# Side-chain substitutions in a minibinder for sporulation protein YabP

Target, sporulation protein YabP: MNDETVRAHQEISLVDRAFLSIGGVEDVLSFDDTSIILQSCFGSIAVDGAELRIKSLSVETGELVIEGKIGGVLFFEPTEQKKKRFFGRK

Starting binder: SAVEIIKRRVREYKKRAKRKQARDTFESVLETLDKGNGEFNREFGKQALALLKAYRKLIERKGEKGEVSDEDVEDYKMMLNDAIRLIEKELQ

In silico complex, binder last:
């Protein structure tokens, strides 16, 4: 992957509607067995389904793996928020 | 070893946890630490830490909304904070 500048990058992979891998994750805002809400470099992502669980999470790579019955993935436009770090909060 | 101590503690907490989501989170932590093949690995330790902190934030929020009793929130936070402290100790 080659960029002229440092850019945000996100890849999303869904296998068998059962394993959802999401890159560029900055925070996990909420999760339960039917809904997982994420903050990412490209805005919020809502994952809907059943029997959902977070299988792995790497804050260094921004990769999140969700396992379960994936019913939908919704992308929301970034909202204007104060410049702050979600994980860096004191 | 440090990783075995941590895994034993998390396994005990998984057994005690009544909420399925808590048990699932502890299981994911154990699976993550297992990737170190018997040794504490910093990358997987950080991933395990992220899972624990994500669930801690979730249970605190549920307590604020009245969806989980204050007593249960305190119990889960004690388990989570203990596991977090053990992993953070190995990362420093």
């Amino acid at each position: 992957m080659n960029d002229e500048t440092v850019r945000a990058h996100q890849e999303i992979s869904l296998v068998d509607r059962a394993f959802l891998s999401i890159g560029g994750v900055e925070d996990v805002l909420s999760f339960d067995d039917t809904s997982i809400i994420l903050q990412s470099c490209f805005g919020s992502i809502a994952v809907d389904g059943a029997e959902l669980r977070i299988k792995s999470l790497s804050v260094e790579t921004g990769e999140l793996v969700i396992e379960g019955k994936i019913g939908g993935v919704l992308f929301f436009e970034p909202t204007e928020q104060k410049k702050k770090r979600f994980f860096g909060r004191k | 070893s440090a990783v075995e101590i941590i895994k034993r503690r998390v396994r005990e907490y998984k057994k005690r946890a009544k909420r399925k989501q808590a048990r699932d989170t502890f299981e994911s932590v154990l699976e993550t630490l297992d990737k170190g093949n018997g040794e504490f690995n910093r990358e997987f330790g950080k991933q395990a830490l992220a899972l624990l902190k994500a669930y801690r934030k979730l249970i605190e929020r549920k307590g604020e909304k009245g969806e989980v009793s204050d007593e249960d929130v305190e119990d889960y936070k004690m388990m989570l904070n203990d596991a977090i402290r053990l992993i953070e100790k190995e990362l420093q």

Every structure and binding outcome described here was predicted by computation, not measured.

## E31M/Y55W

The E31M/Y55W mutant was predicted to bind far worse than the starting design, the initial baseline. Binder E31, on helix 2, had formed salt bridges with target R53 and K55, while Y55, on helix 3, had rested against target F31. The mutant could not be reliably placed on the target, and the effects of lost charge and added bulk could not be separated.

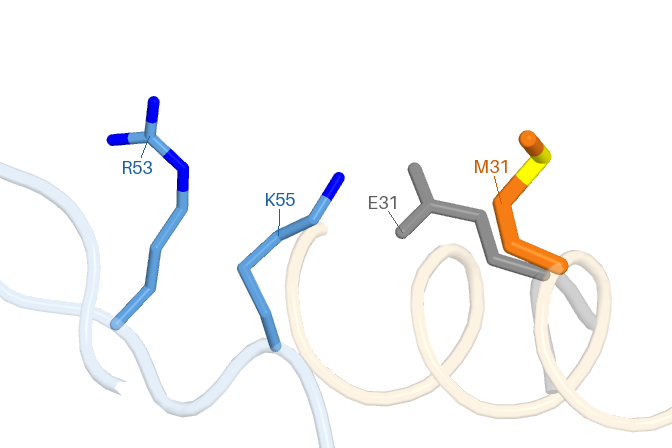
E31M beside target R53 and K55, with the old side chain gray, the new one orange and target residues blue. Here and below, any dashes link polar atoms that lie close in one sampled model; the discussion ignores those that don't recur across predictions.

## E31Y

E31Y alone was predicted to diminish binding sharply. Tyrosine lay against target K55, but both salt bridges were gone. A neutral ring was apparently a poor replacement for a carboxylate facing two positive side chains.

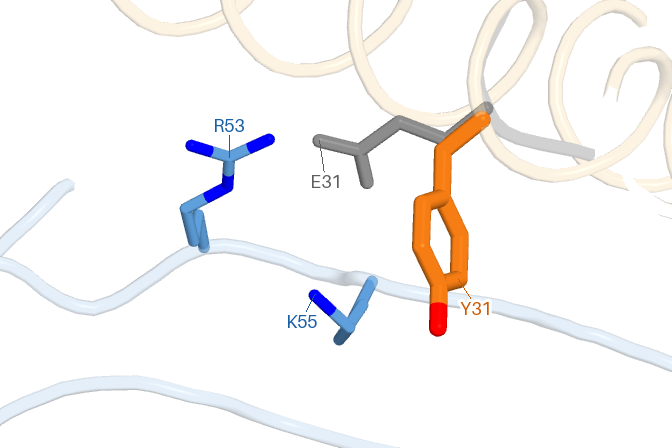
E31Y with target R53 and K55.

## D24Q

Binding was predicted to be worse with D24Q, in helix 2. Both side chains leaned on target R53, so the contacts offered no clear explanation. Aspartate's negative charge may have helped near the arginine even without a salt bridge.

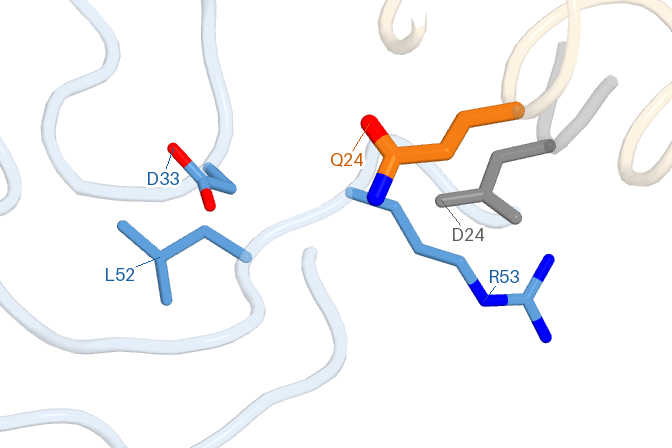
D24Q with target D33, L52 and R53.

## Y55R

Y55R was predicted to be highly damaging. Arginine still touched target F31, but a flexible, charged side chain probably complemented that ring less well than tyrosine had. Elsewhere, binder S28 lost its packing against target K55, as did binder K46 against target E60.

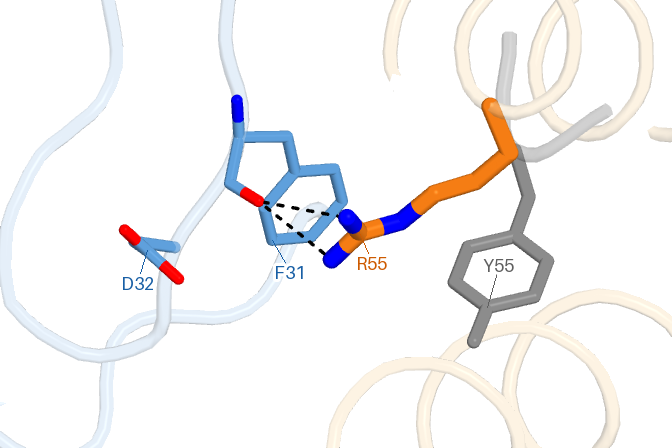
Y55R with target F31 and D32.

## Q21I/Y55F

Together, Q21I and Y55F were predicted to boost binding, and this mutant became the baseline. On helix 2, isoleucine gave up glutamine's hydrogen bond to the backbone of target F31 but stayed in contact with F31 and D32. Phenylalanine met F31 as tyrosine had, and binder R61 gained packing against target L29. More nonpolar surroundings may have suited F31, although this mutant could not apportion the benefit between the substitutions.

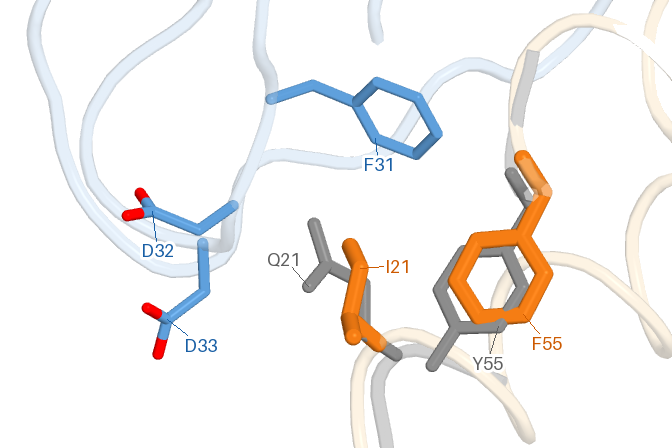
Q21I/Y55F with target F31, D32 and D33.

## I21Q

The reversion I21Q, with F55 retained, was predicted to bind worse. Glutamine recovered the backbone hydrogen bond to target F31 and still touched D32, but no longer packed against F31. Binder R61 also lost its packing on target L29. This comparison isolated a contribution from isoleucine, suggesting that nonpolar contact was worth more here than the hydrogen bond.

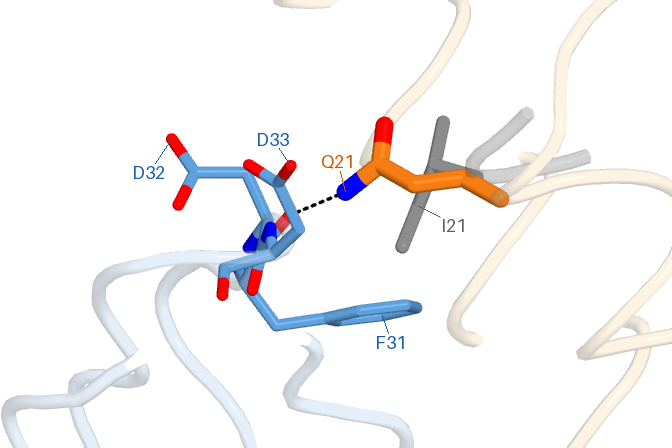
I21Q with target F31, D32 and D33.

## K57G/R61E

A steep loss of binding was predicted for K57G/R61E, in helix 3. In the baseline, both binder residues had formed salt bridges with target D27, and R61 had also packed against target L29 and hydrogen-bonded to its backbone. Glycine made no persistent contact, and glutamate only grazed L29. Losing the positive charges was a likely cause, perhaps compounded by glycine's tendency to destabilize helices, but neither substitution was tested alone.

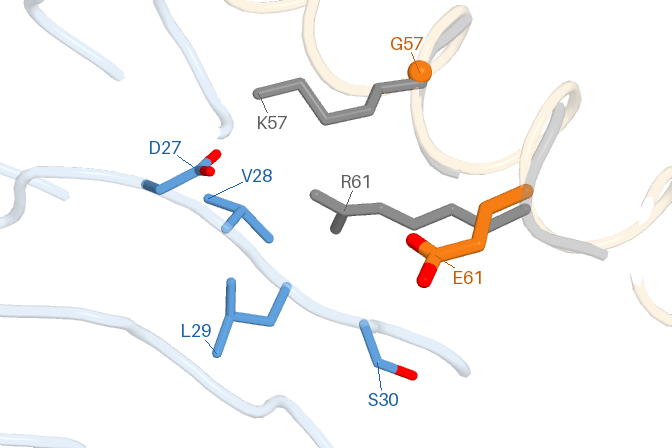
K57G/R61E with target D27, V28, L29 and S30.

## E31N

E31N was predicted to bind much worse than the baseline. Shorter than glutamate and uncharged, asparagine lost the salt bridges to target R53 and K55 and found no lasting contact in their place. As with tyrosine, the result pointed to a need for negative charge.

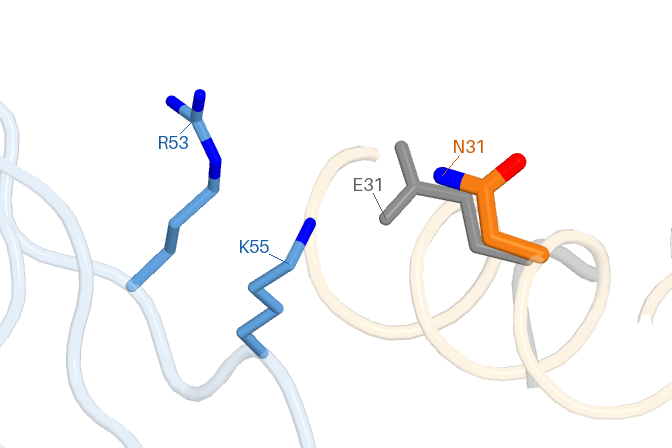
E31N with target R53 and K55.

## Q47I/F55Y

The Q47I/F55Y pair was predicted to diminish binding. On helix 3, glutamine had lain across target L57 and S58, whereas isoleucine contacted S56 and L57, and binder L51 lost its contact with target L57. Tyrosine at position 55 still met target F31. Either the shifted packing or the restored hydroxyl could have been responsible.

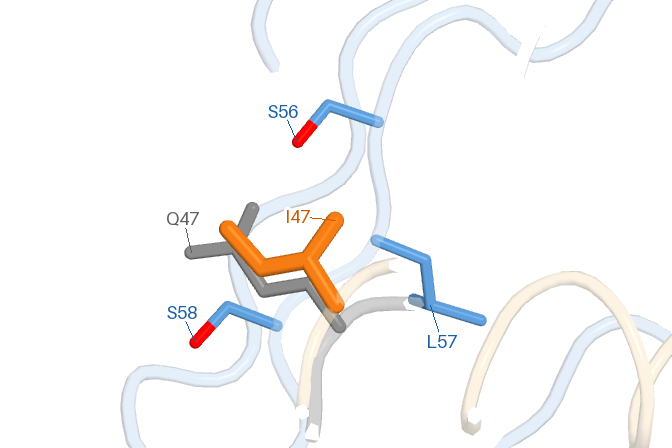
Q47I with target S56, L57 and S58.

## L58N

L58N, in helix 3, was predicted to be advantageous and joined Q21I/Y55F in the baseline. Leucine had packed against target S30 and F31. Asparagine kept the F31 contact and added a hydrogen bond to that residue's backbone, while binder K62 gained a salt bridge with target D32. Strand edges can expose unpaired backbone groups, and the short amide seemed well placed to satisfy one.

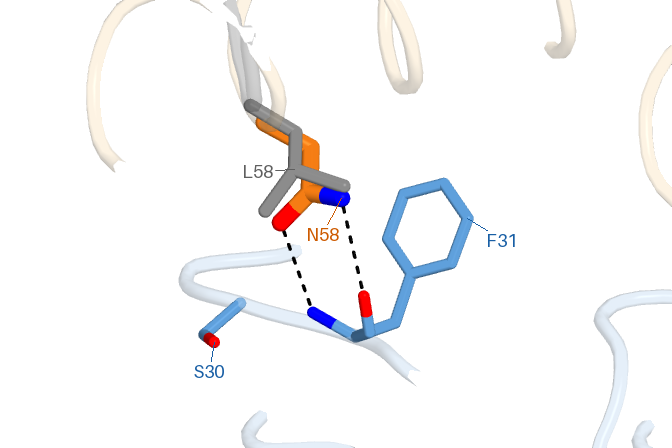
L58N with target S30 and F31.

## L51E

For L51E, the prediction was a large drop in binding. Leucine, on helix 3, had nestled against target I54, S56 and L57, whereas glutamate merely brushed K55, S56 and L57. Binder S28 also traded its hydrogen bond with target R53 for one with the K55 backbone. A carboxylate was probably ill suited to this largely hydrophobic patch.

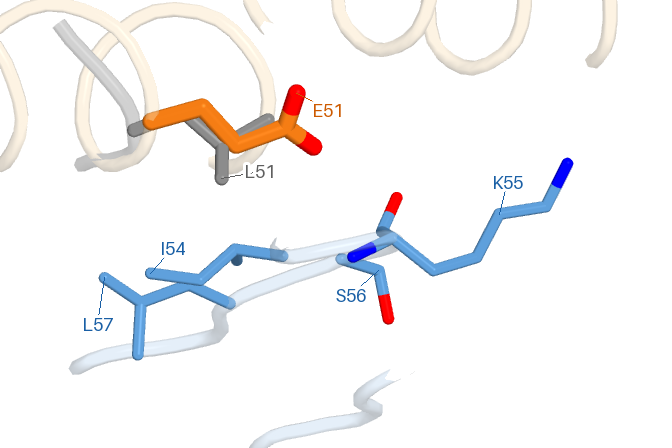
L51E with target I54, K55, S56 and L57.

## L51P/A54R

L51P/A54R was predicted to be severely damaging, and no dependable binding arrangement emerged. Binder L51 had covered target I54, S56 and L57, while binder A54, a helical turn away, had only lightly touched target F31 and L57. Proline could have distorted helix 3, and arginine could have crowded the interface, but their separate effects remained unknown.

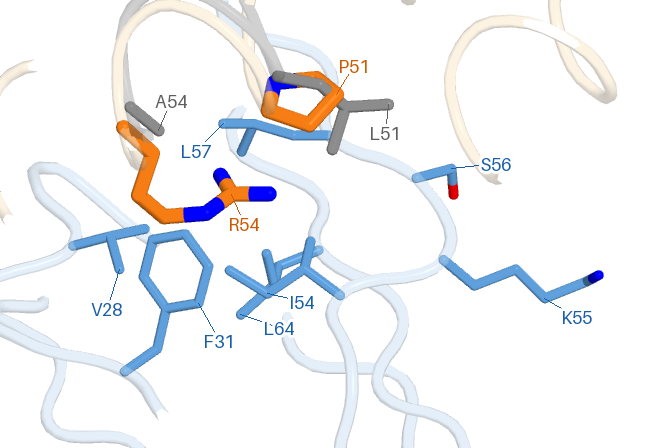
L51P/A54R, laid onto the baseline's pose, with target V28, F31, I54, K55, S56, L57 and L64.

## E43L/L51F

The E43L/L51F mutant was predicted to bind far worse. Leucine at position 43 of helix 3 removed a negative charge from the vicinity of target E60 and made only glancing contact with it. Phenylalanine at 51 touched target I54, K55 and S56 but missed L57, and binder S28 lost its packing on target K55. A poor fit of the larger ring might have outweighed any relief of repulsion, though the substitutions were not separated.

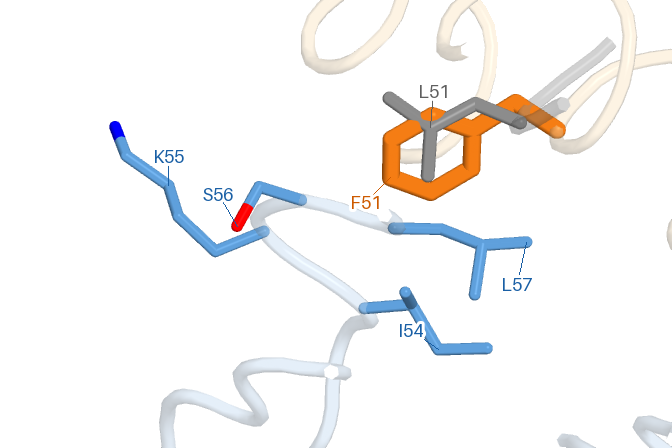
L51F with target I54, K55, S56 and L57.

## A50F

A50F, in helix 3, was predicted to diminish binding greatly. Alanine had sat against target L57, and phenylalanine reached both L57 and V59. However, neighboring binder L51 lost its contacts with target S56 and L57, suggesting that the ring gained its extra contact by disturbing more valuable packing.

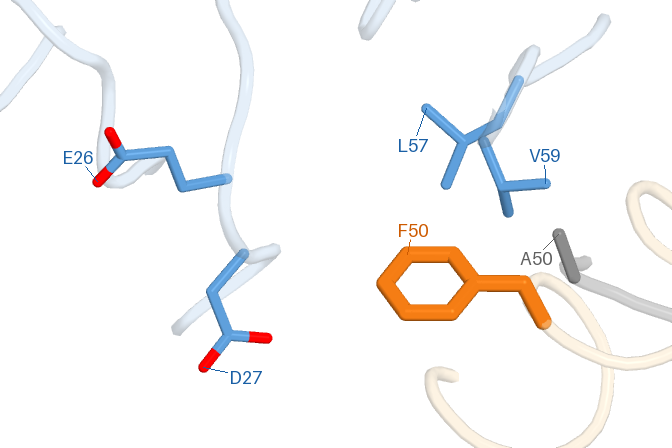
A50F with target E26, D27, L57 and V59.

## S28E

Much weaker binding was predicted for S28E, in helix 2. Serine had hydrogen-bonded to target R53 and the I54 backbone. Glutamate kept serine's packing on target K55 and formed salt bridges with R53 and K55, but lost those hydrogen bonds and approached negatively charged target E67. Binder E31 lost its bridge to R53, and binder Q47 and L51 lost contact with target S58 and L57, respectively. The longer side chain seemed to compete with E31 and unsettle the surrounding fit.

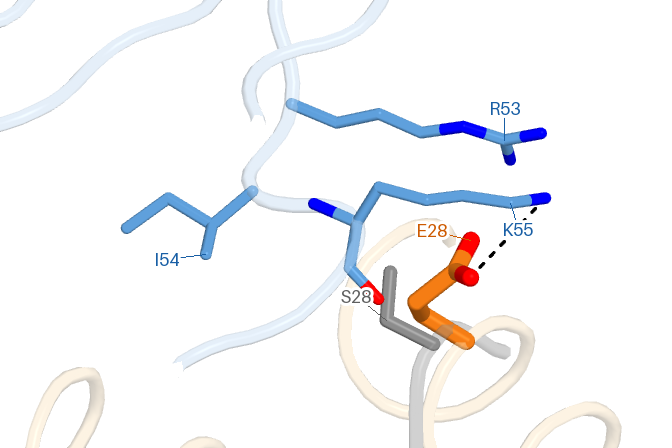
S28E with target R53, I54 and K55.

## N58Q

N58Q was predicted to be strongly damaging. Glutamine packed against target S30 and F31, but its hydrogen bond went to the backbone of V28 instead of F31. Since leucine also lacked the F31 bond and had been predicted to bind worse than asparagine, the precise reach of the amide appeared to matter.

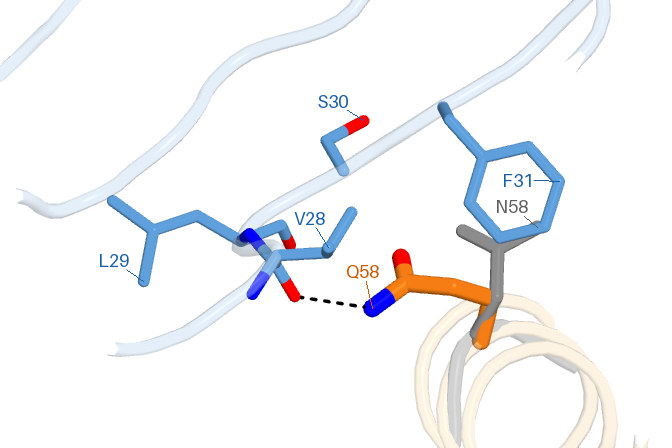
N58Q with target V28, L29, S30 and F31.

## The resulting design

The best design carried Q21I/Y55F/L58N. It was predicted to bind far better than the starting binder, with a confidently modelled interface.

Final binder: SAVEIIKRRVREYKKRAKRKIARDTFESVLETLDKGNGEFNREFGKQALALLKAFRKNIERKGEKGEVSDEDVEDYKMMLNDAIRLIEKELQ

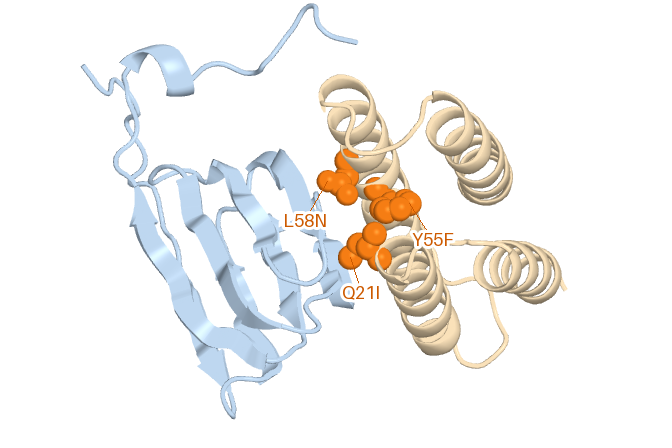
The whole final complex, with the target pale blue, the binder pale orange and side chains that differ from the start as orange spheres.

## What YabP wants from a binder

The predictions favored a binder whose helices 2 and 3 matched two stretches of the target, residues 27–32 and 53–58. Around target F31, the preferred combination was nonpolar I21, aromatic F55 and a short amide, N58, that reached the backbone. The advantage of phenylalanine over tyrosine at 55 was never isolated. Near target I54 and L57, the favored binder residues were a small A50 and an aliphatic L51, with Q47 retained alongside.

Among the polar contacts, the predictions favored negatively charged binder E31 opposite target R53 and K55, with D24 nearby and a small S28 bonding to the I54 backbone. Positively charged binder K57 and R61, tested only together, were favored near target D27. Binder K46 and K62 paired with target E60 and D32 but were never varied.

The predictions argued against removing the charge at binder position 24 or 31, enlarging 28 or 50, lengthening the amide at 58, or placing glutamate at 51 or arginine at 55. New contacts were a poor bargain when they displaced the packing and hydrogen bonds already in place.